# Mutating a nanobody against NblA

The target was the bacterial phycobilisome degradation protein NblA.

Target sequence: MKQARIPTTTVEQTVDKITSSGRITRLDQQQFMATLLSLDTLNSTEQALINRVFDLLRAGRLRVVD

Starting nanobody, numbered sequentially rather than by an antibody scheme: EVQLVESGGGLVQAGGSLRLFCAASGFTIDNYIIAWLRQAPGKRREWVAYIEVDGTPQYADSVRDRFTISRDNAKNTVSLQMNSLKPEDTAIYFCAAVYVGPPSLLKPGSQQLHWGQGTQVTVSS

Folding the sequences together gives this model.
């Protein structure tokens, strides 16, 4: 049985927290992954939000801190 | 067609070991994070481990030091070695693939998030 879908606004809030600080702890990264992996599929808004986080990580614009 | 297929599940006694495999077909895992999740009866699906593109593993606290995730991009597979199994590890185990490369390189027909169908792991006391 599938779990209830989290709202797109919850994904948006998680991404906004990460991108506005410019820093991401290892725990934040794990919580972001947990949020992402609670979804069975991604709509186009969610895909764009997730791409933004990984674009920043690949570019070194998001600092992983302990 | 695009698929993730889990294998290696089964029945094992407490304290035993199992090795799960996740094989991708129809796409390559090079730019994907691969995760294992599990769902026990009556519980929410929870992440267990994931492995980053560069091979860096991450583990949930409940399985740290007992489970080992690894990837083999040449074979297009990810495995989960599960040691010191406990009855509370009983669950359906799913693999998932999350594309984390440049969006322009995501091939037509592939999705940013792929799920497997799951494999049952049962740990008897």

All structures and binding outcomes described here were predicted by computation, and none was measured.

## Candidate 1: Q112L

In the starting design, which served as the first reference, Gln112 of CDR3 lay against target Leu42 and hydrogen-bonded to target Asn51. The binder with Q112L was predicted to bind far less avidly than the reference. It could not be placed reliably on the target. In this sequence context, leucine may have offered nothing to replace the amide's hydrogen bond.

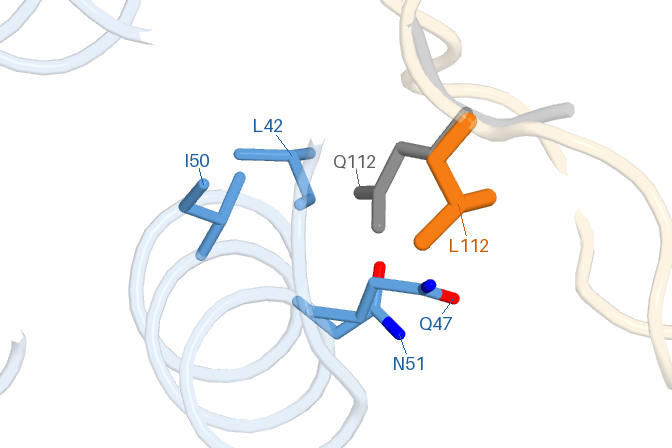
Q112L overlaid on the reference pose, with the old side chain gray, the new one orange, and target Leu42, Gln47, Ile50 and Asn51 blue. These views use one predicted model apiece and draw its polar contacts as dashes; the text goes by what most predictions agree on, which may be fewer bonds.

## Candidate 2: Q58P, G101S, P103G

Q58P replaced a CDR2 glutamine that hydrogen-bonded to target Gln30. In CDR3, G101S altered a glycine whose backbone bonded to target Arg58, and P103G removed a proline resting on target Asn51. Predicted binding was judged much worse than the reference's, and no dependable complex emerged. Exchanging glycines and prolines may have reshaped both loops.

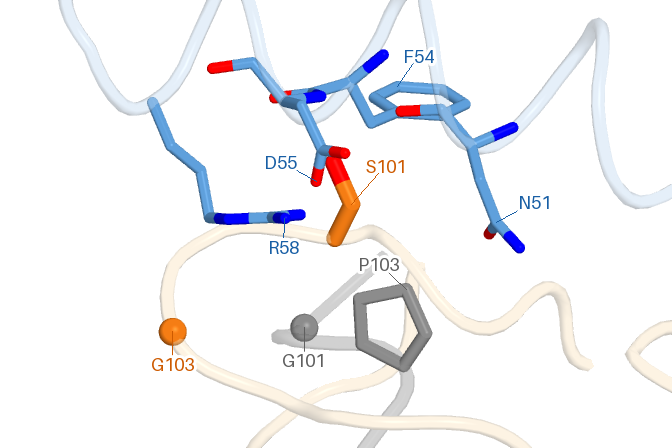
G101S and P103G overlaid on the reference pose, with target Asn51, Phe54, Asp55 and Arg58.

## Candidate 3: Y50L

Tyr50 of CDR2 rested against target Met33. With Y50L introduced, the computed affinity fell sharply, and the binder's position became uncertain. Aromatic rings pair well with methionine, and the smaller leucine probably could not cover the same surface.

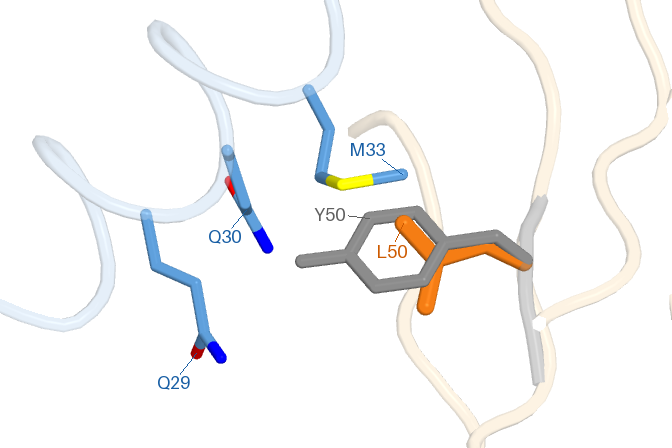
Y50L overlaid on the reference pose, with target Gln29, Gln30 and Met33.

## Candidate 4: E52S, Q58N, Q112I

Glu52 of CDR2 formed a salt bridge with target Arg26, while binder Gln58 and Gln112 hydrogen-bonded to target Gln30 and Asn51, respectively. Incorporating E52S, Q58N and Q112I was expected to reduce affinity greatly. The new contacts could not be established. Losing the charge pair was one plausible cause, though the mutations' effects could not be separated here.

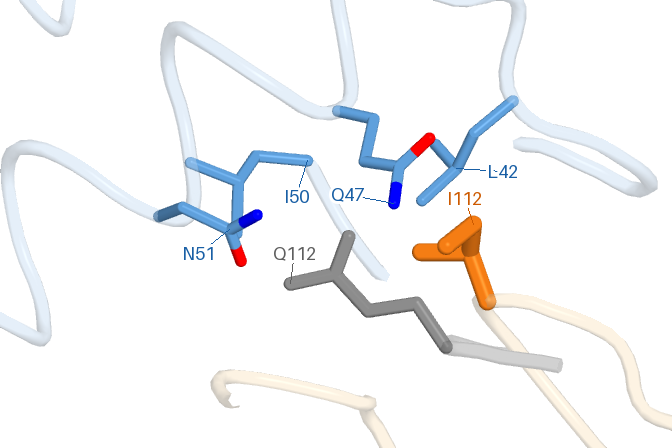
Q112I beside target Leu42, Gln47, Ile50 and Asn51.

## Candidate 5: Q58N

Q58N alone shortened the CDR2 amide side chain that bonded to target Gln30. This binder was predicted to bind more avidly than the reference and replaced it. Asn58 only grazed target Arg26, Gln29 and Gln30, but Ala35 of CDR1 gained a contact with target Leu37. The shorter side chain may have let the nonpolar surfaces settle closer together.

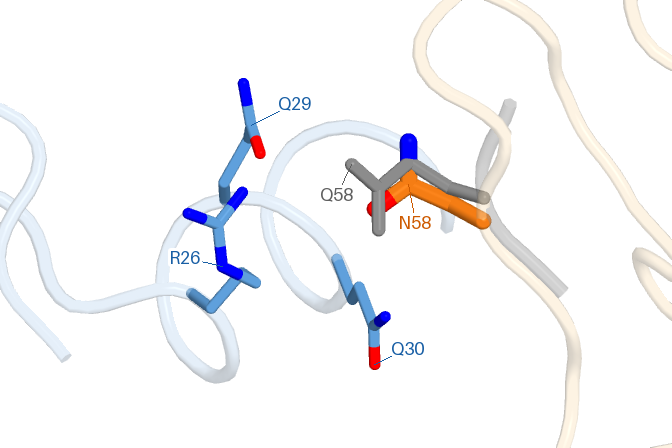
Q58N beside target Arg26, Gln29 and Gln30.

## Candidate 6: Q112L

Q112L was next made in the Asn58 reference, where binder Gln112 still contacted target Leu42 and Asn51. The variant's modelled binding was judged far worse, with no trustworthy placement on the target. Asn58 apparently did not compensate for losing the CDR3 amide.

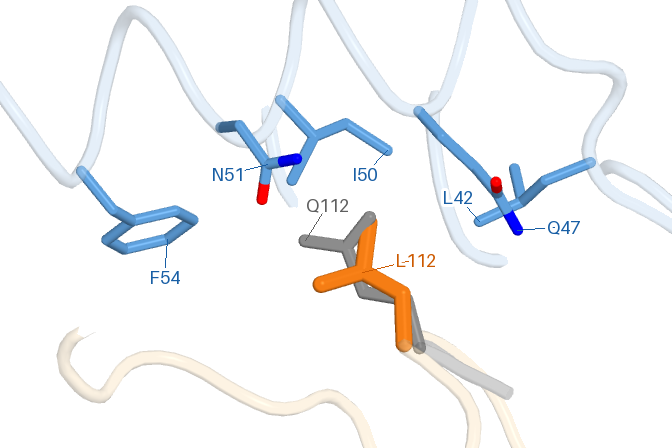
Q112L beside target Leu42, Gln47, Ile50, Asn51 and Phe54.

## Candidate 7: V100Y, G101W, Q112H

In CDR3, Val100 lay against target Phe54, the backbones of Val100 and Gly101 bonded to target Arg58, and Gln112 engaged target Leu42 and Asn51. With V100Y, G101W and Q112H introduced, predicted affinity dropped steeply. The binding geometry was unresolved, but three added rings could have crowded a loop whose backbone approached the target closely.

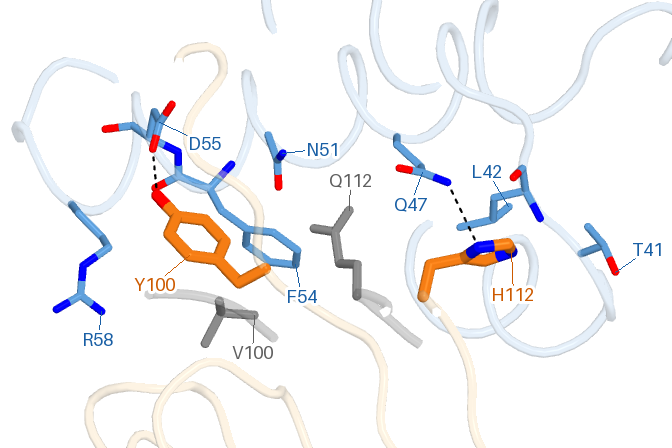
Q112H and V100Y with target residues including Leu42, Asn51, Phe54 and Arg58.

## Candidate 8: D30S, N58Q, Q112I

Asp30 of CDR1 had no persistent partner, binder Asn58 brushed target Arg26, Gln29 and Gln30, and binder Gln112 met target Leu42 and Asn51. Incorporating D30S, N58Q and Q112I was predicted to reduce affinity severely, leaving no reliable contacts to inspect. N58Q reversed an earlier gain, and the β-branched isoleucine may also have fitted poorly.

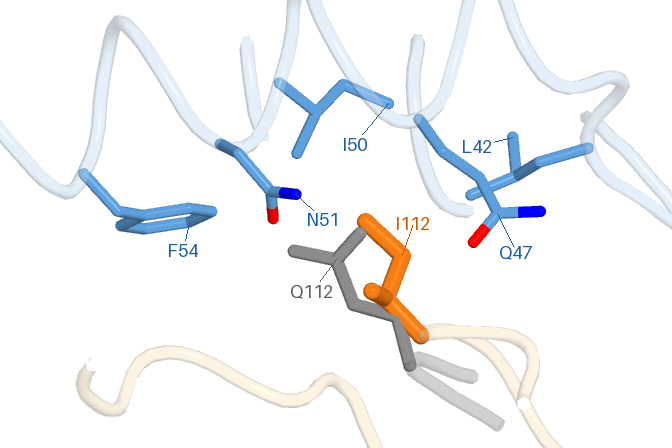
Q112I beside target Leu42, Gln47, Ile50, Asn51 and Phe54.

## Candidate 9: V98D, P102G, P103E

Within CDR3, Val98 contacted target Leu36, Pro102 skimmed target Arg58, and Pro103 rested on target Asn51. The binder with V98D, P102G and P103E was expected to bind much less avidly than the reference. No convincing complex was obtained. Burying aspartate against leucine would probably be costly, and removing both prolines may have loosened the loop.

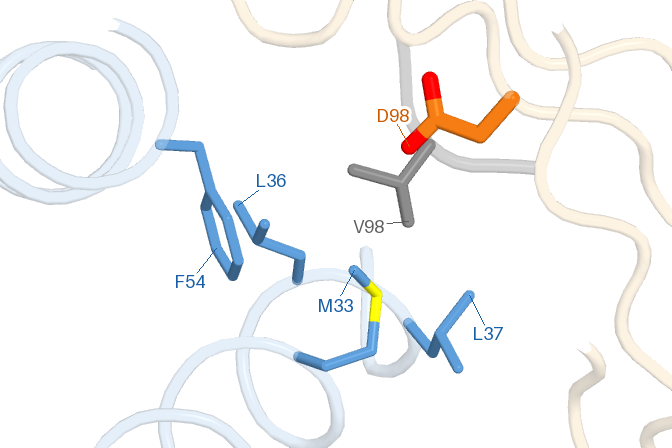
V98D beside target Met33, Leu36, Leu37 and Phe54.

## Candidate 10: K107P, Q111K, Q112L

K107P and Q111K changed CDR3 residues without lasting target contacts, while Q112L again replaced the glutamine at target Leu42 and Asn51. Compared with the reference, the variant's predicted binding was judged better. It became the reference, carrying all three mutations alongside Q58N.

Binder Leu112 now nestled against target Gln47 and Ile50, and its backbone hydrogen-bonded to that glutamine. Binder Lys111 lightly touched the same glutamine, and Pro107 had no steady partner. Since Q112L alone had twice fared badly, the result depended on one or both companions. Perhaps they altered the loop's shape so that leucine could reach a nonpolar site on the helix.

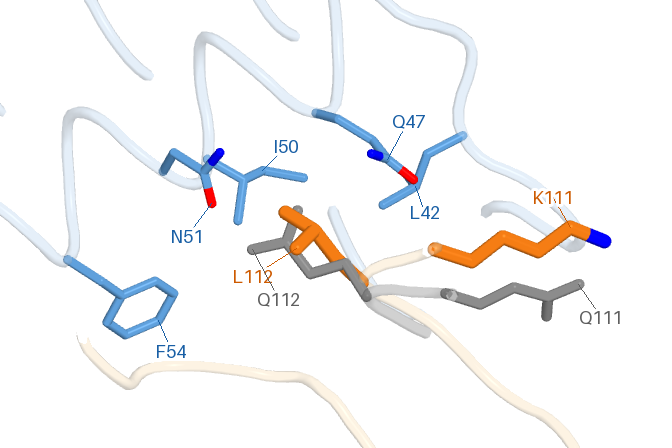
Q112L and Q111K beside target Leu42, Gln47, Ile50, Asn51 and Phe54.

## Candidate 11: T56F, G101P, L112E

Thr56 of CDR2 grazed target Arg26. In CDR3, the Gly101 backbone bonded to target Arg58, and Leu112 engaged target Gln47 and Ile50. With T56F, G101P and L112E introduced, computed affinity fell heavily, and the interface could not be defined. Proline may have distorted the backbone, while glutamate would have put a charge beside a nonpolar partner.

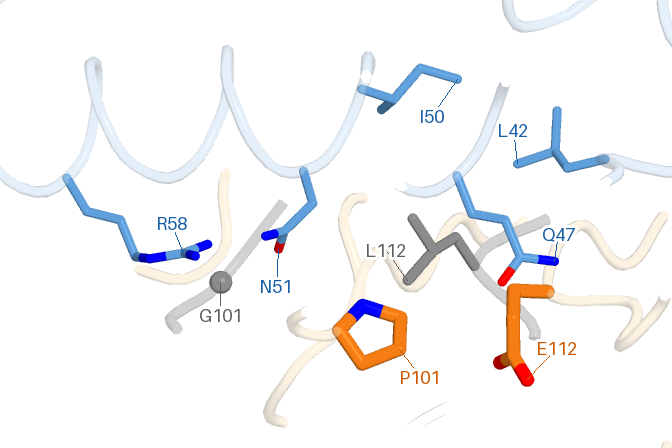
L112E and G101P with target Leu42, Gln47, Ile50, Asn51 and Arg58.

## Candidate 12: Y50F, P102I, L113P

Binder Tyr50 now hydrogen-bonded to target Gln29 and covered target Gln30 and Met33. In CDR3, Pro102 leaned on target Arg58, and Leu113 on target Leu36 and Leu42. Incorporating Y50F, P102I and L113P was expected to reduce affinity greatly. No firm arrangement emerged. The missing hydroxyl, the lost leucine packing or the relocated proline could each have contributed.

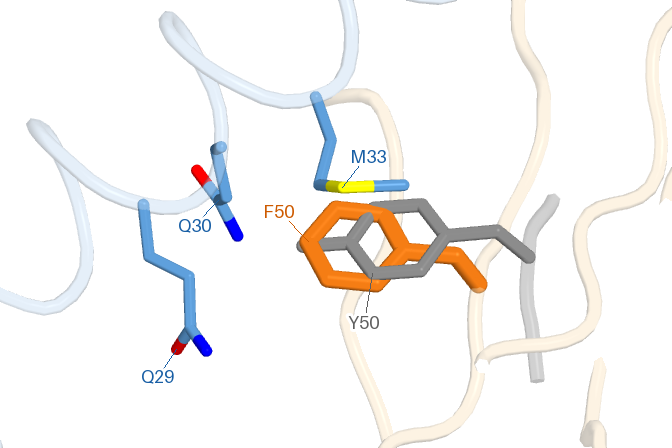
Y50F beside target Gln29, Gln30 and Met33.

## Candidate 13: I33V, Y50R, E52A

Ile33 of CDR1 touched target Met33 and Phe54. In CDR2, Tyr50 met target Gln29, Gln30 and Met33, and Glu52 paired with target Arg26. The binder with I33V, Y50R and E52A was predicted to bind far less avidly than the reference, in no well-defined orientation. Besides reducing packing, these mutations made CDR2 more positive, which may have repelled target Arg26.

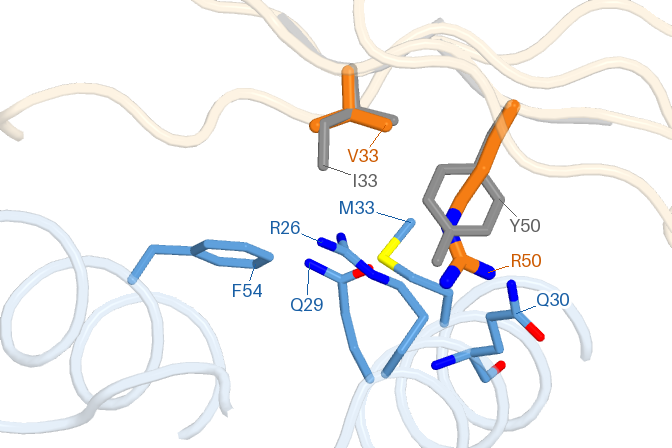
Y50R and I33V overlaid on the reference pose, with target Arg26, Gln29, Gln30, Met33 and Phe54.

## Candidate 14: V98Q

V98Q replaced the CDR3 valine lying against target Leu36. The variant's computed binding was judged much worse than the reference's, and its contacts remained uncertain. A longer, polar side chain probably suited this hydrophobic patch poorly, consistent with the earlier candidate containing V98D.

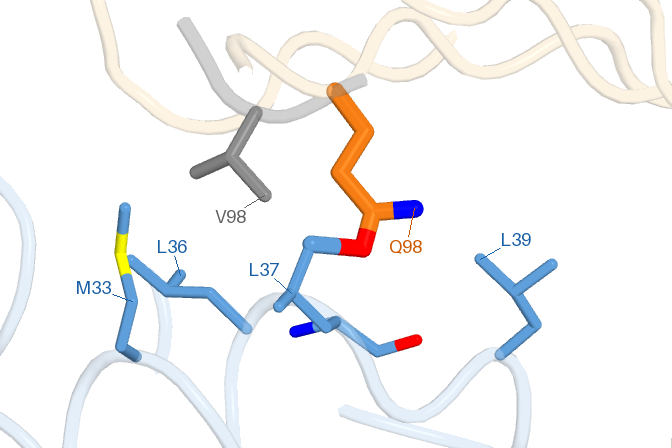
V98Q beside target Met33, Leu36, Leu37 and Leu39.

## Candidate 15: Y99G

Tyr99 of CDR3 made no sustained contact with the target. With Y99G introduced, predicted affinity fell sharply, and the binder could not be positioned reliably. Interface contacts did not explain this loss. The tyrosine may have supported a loop conformation that flexible glycine could not maintain.

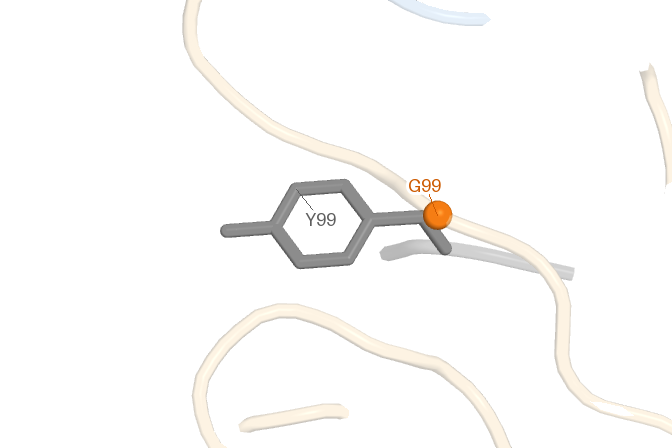
Y99G, with no target residue near enough to draw.

## Candidate 16: L106R

Leu106 of CDR3 had no regular partner on the target. Incorporating L106R was predicted to leave affinity about the same, so the reference was retained. Arg106 just reached target Gln47, while binder Leu112 lost its backbone hydrogen bond to that residue. The position was probably exposed enough to accommodate a charge.

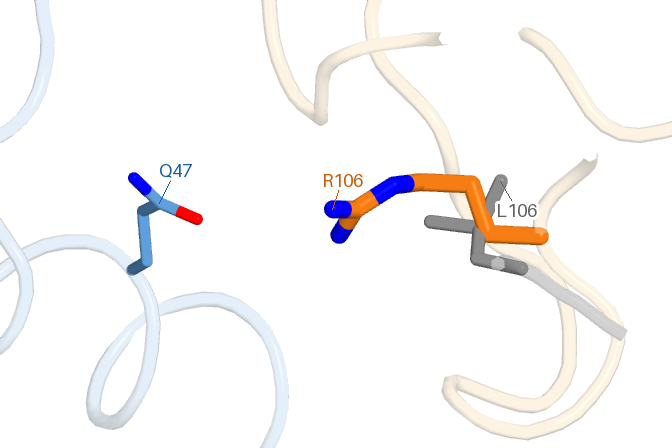
L106R beside target Gln47.

## Candidate 17: E52P

E52P replaced the CDR2 glutamate paired with target Arg26. This binder was expected to bind much less avidly than the reference and gave no credible complex. The missing salt bridge was a likely cause, as in the candidates containing E52S and E52A, although proline might also have strained the backbone.

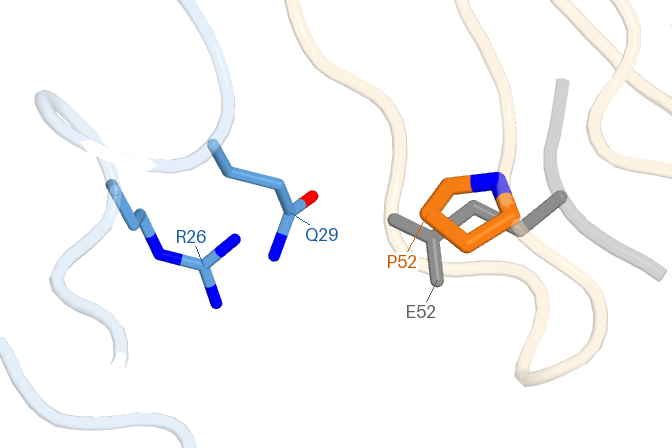
E52P beside target Arg26 and Gln29.

## What the predictions favored for NblA

Candidate 10 was the best design overall. With Q58N, K107P, Q111K and Q112L, it had a confidently modelled interface and was predicted to bind far better than the starting nanobody.

Final sequence: EVQLVESGGGLVQAGGSLRLFCAASGFTIDNYIIAWLRQAPGKRREWVAYIEVDGTPNYADSVRDRFTISRDNAKNTVSLQMNSLKPEDTAIYFCAAVYVGPPSLLPPGSKLLHWGQGTQVTVSS

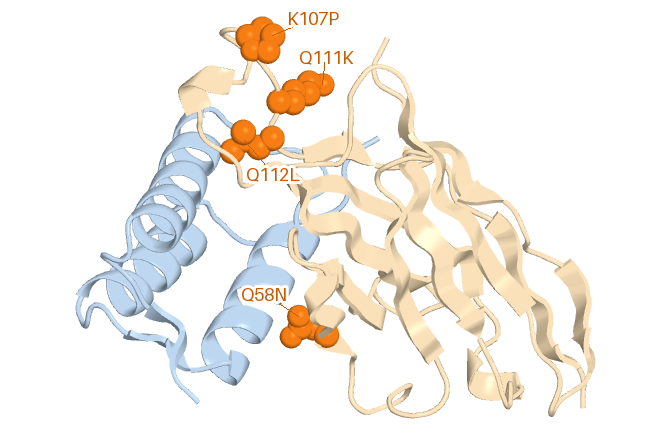
The final complex, with the target pale blue, the binder pale orange and side chains that differ from the start as orange spheres.

The predictions favored a binder that covered target Met33, Leu36, Leu37, Leu42 and Phe54 with nonpolar side chains. Binder Ile33, Ala35, Val98, Val100 and Leu113 served this role, together with the ring of Tyr50. Framework Leu37, Trp47 and Trp115 extended the contact surface, and framework Arg45 paired with target Asp40, although these four were never varied.

Around this core, the favored binder offered an acid at position 52 for target Arg26 and a short amide at 58, which hydrogen-bonded to target Gln30 in the final model. Its backbone at 100 and 101 stayed within reach of target Arg58. Leucine at 112 was favored only in the company of Pro107 and Lys111.

The predictions argued against a polar residue at binder position 98, leucine in place of Tyr50, and loss of Glu52. They also suggested caution with bulky additions at 100 and 101, and with glycine at 99, where even a residue without a steady target contact mattered.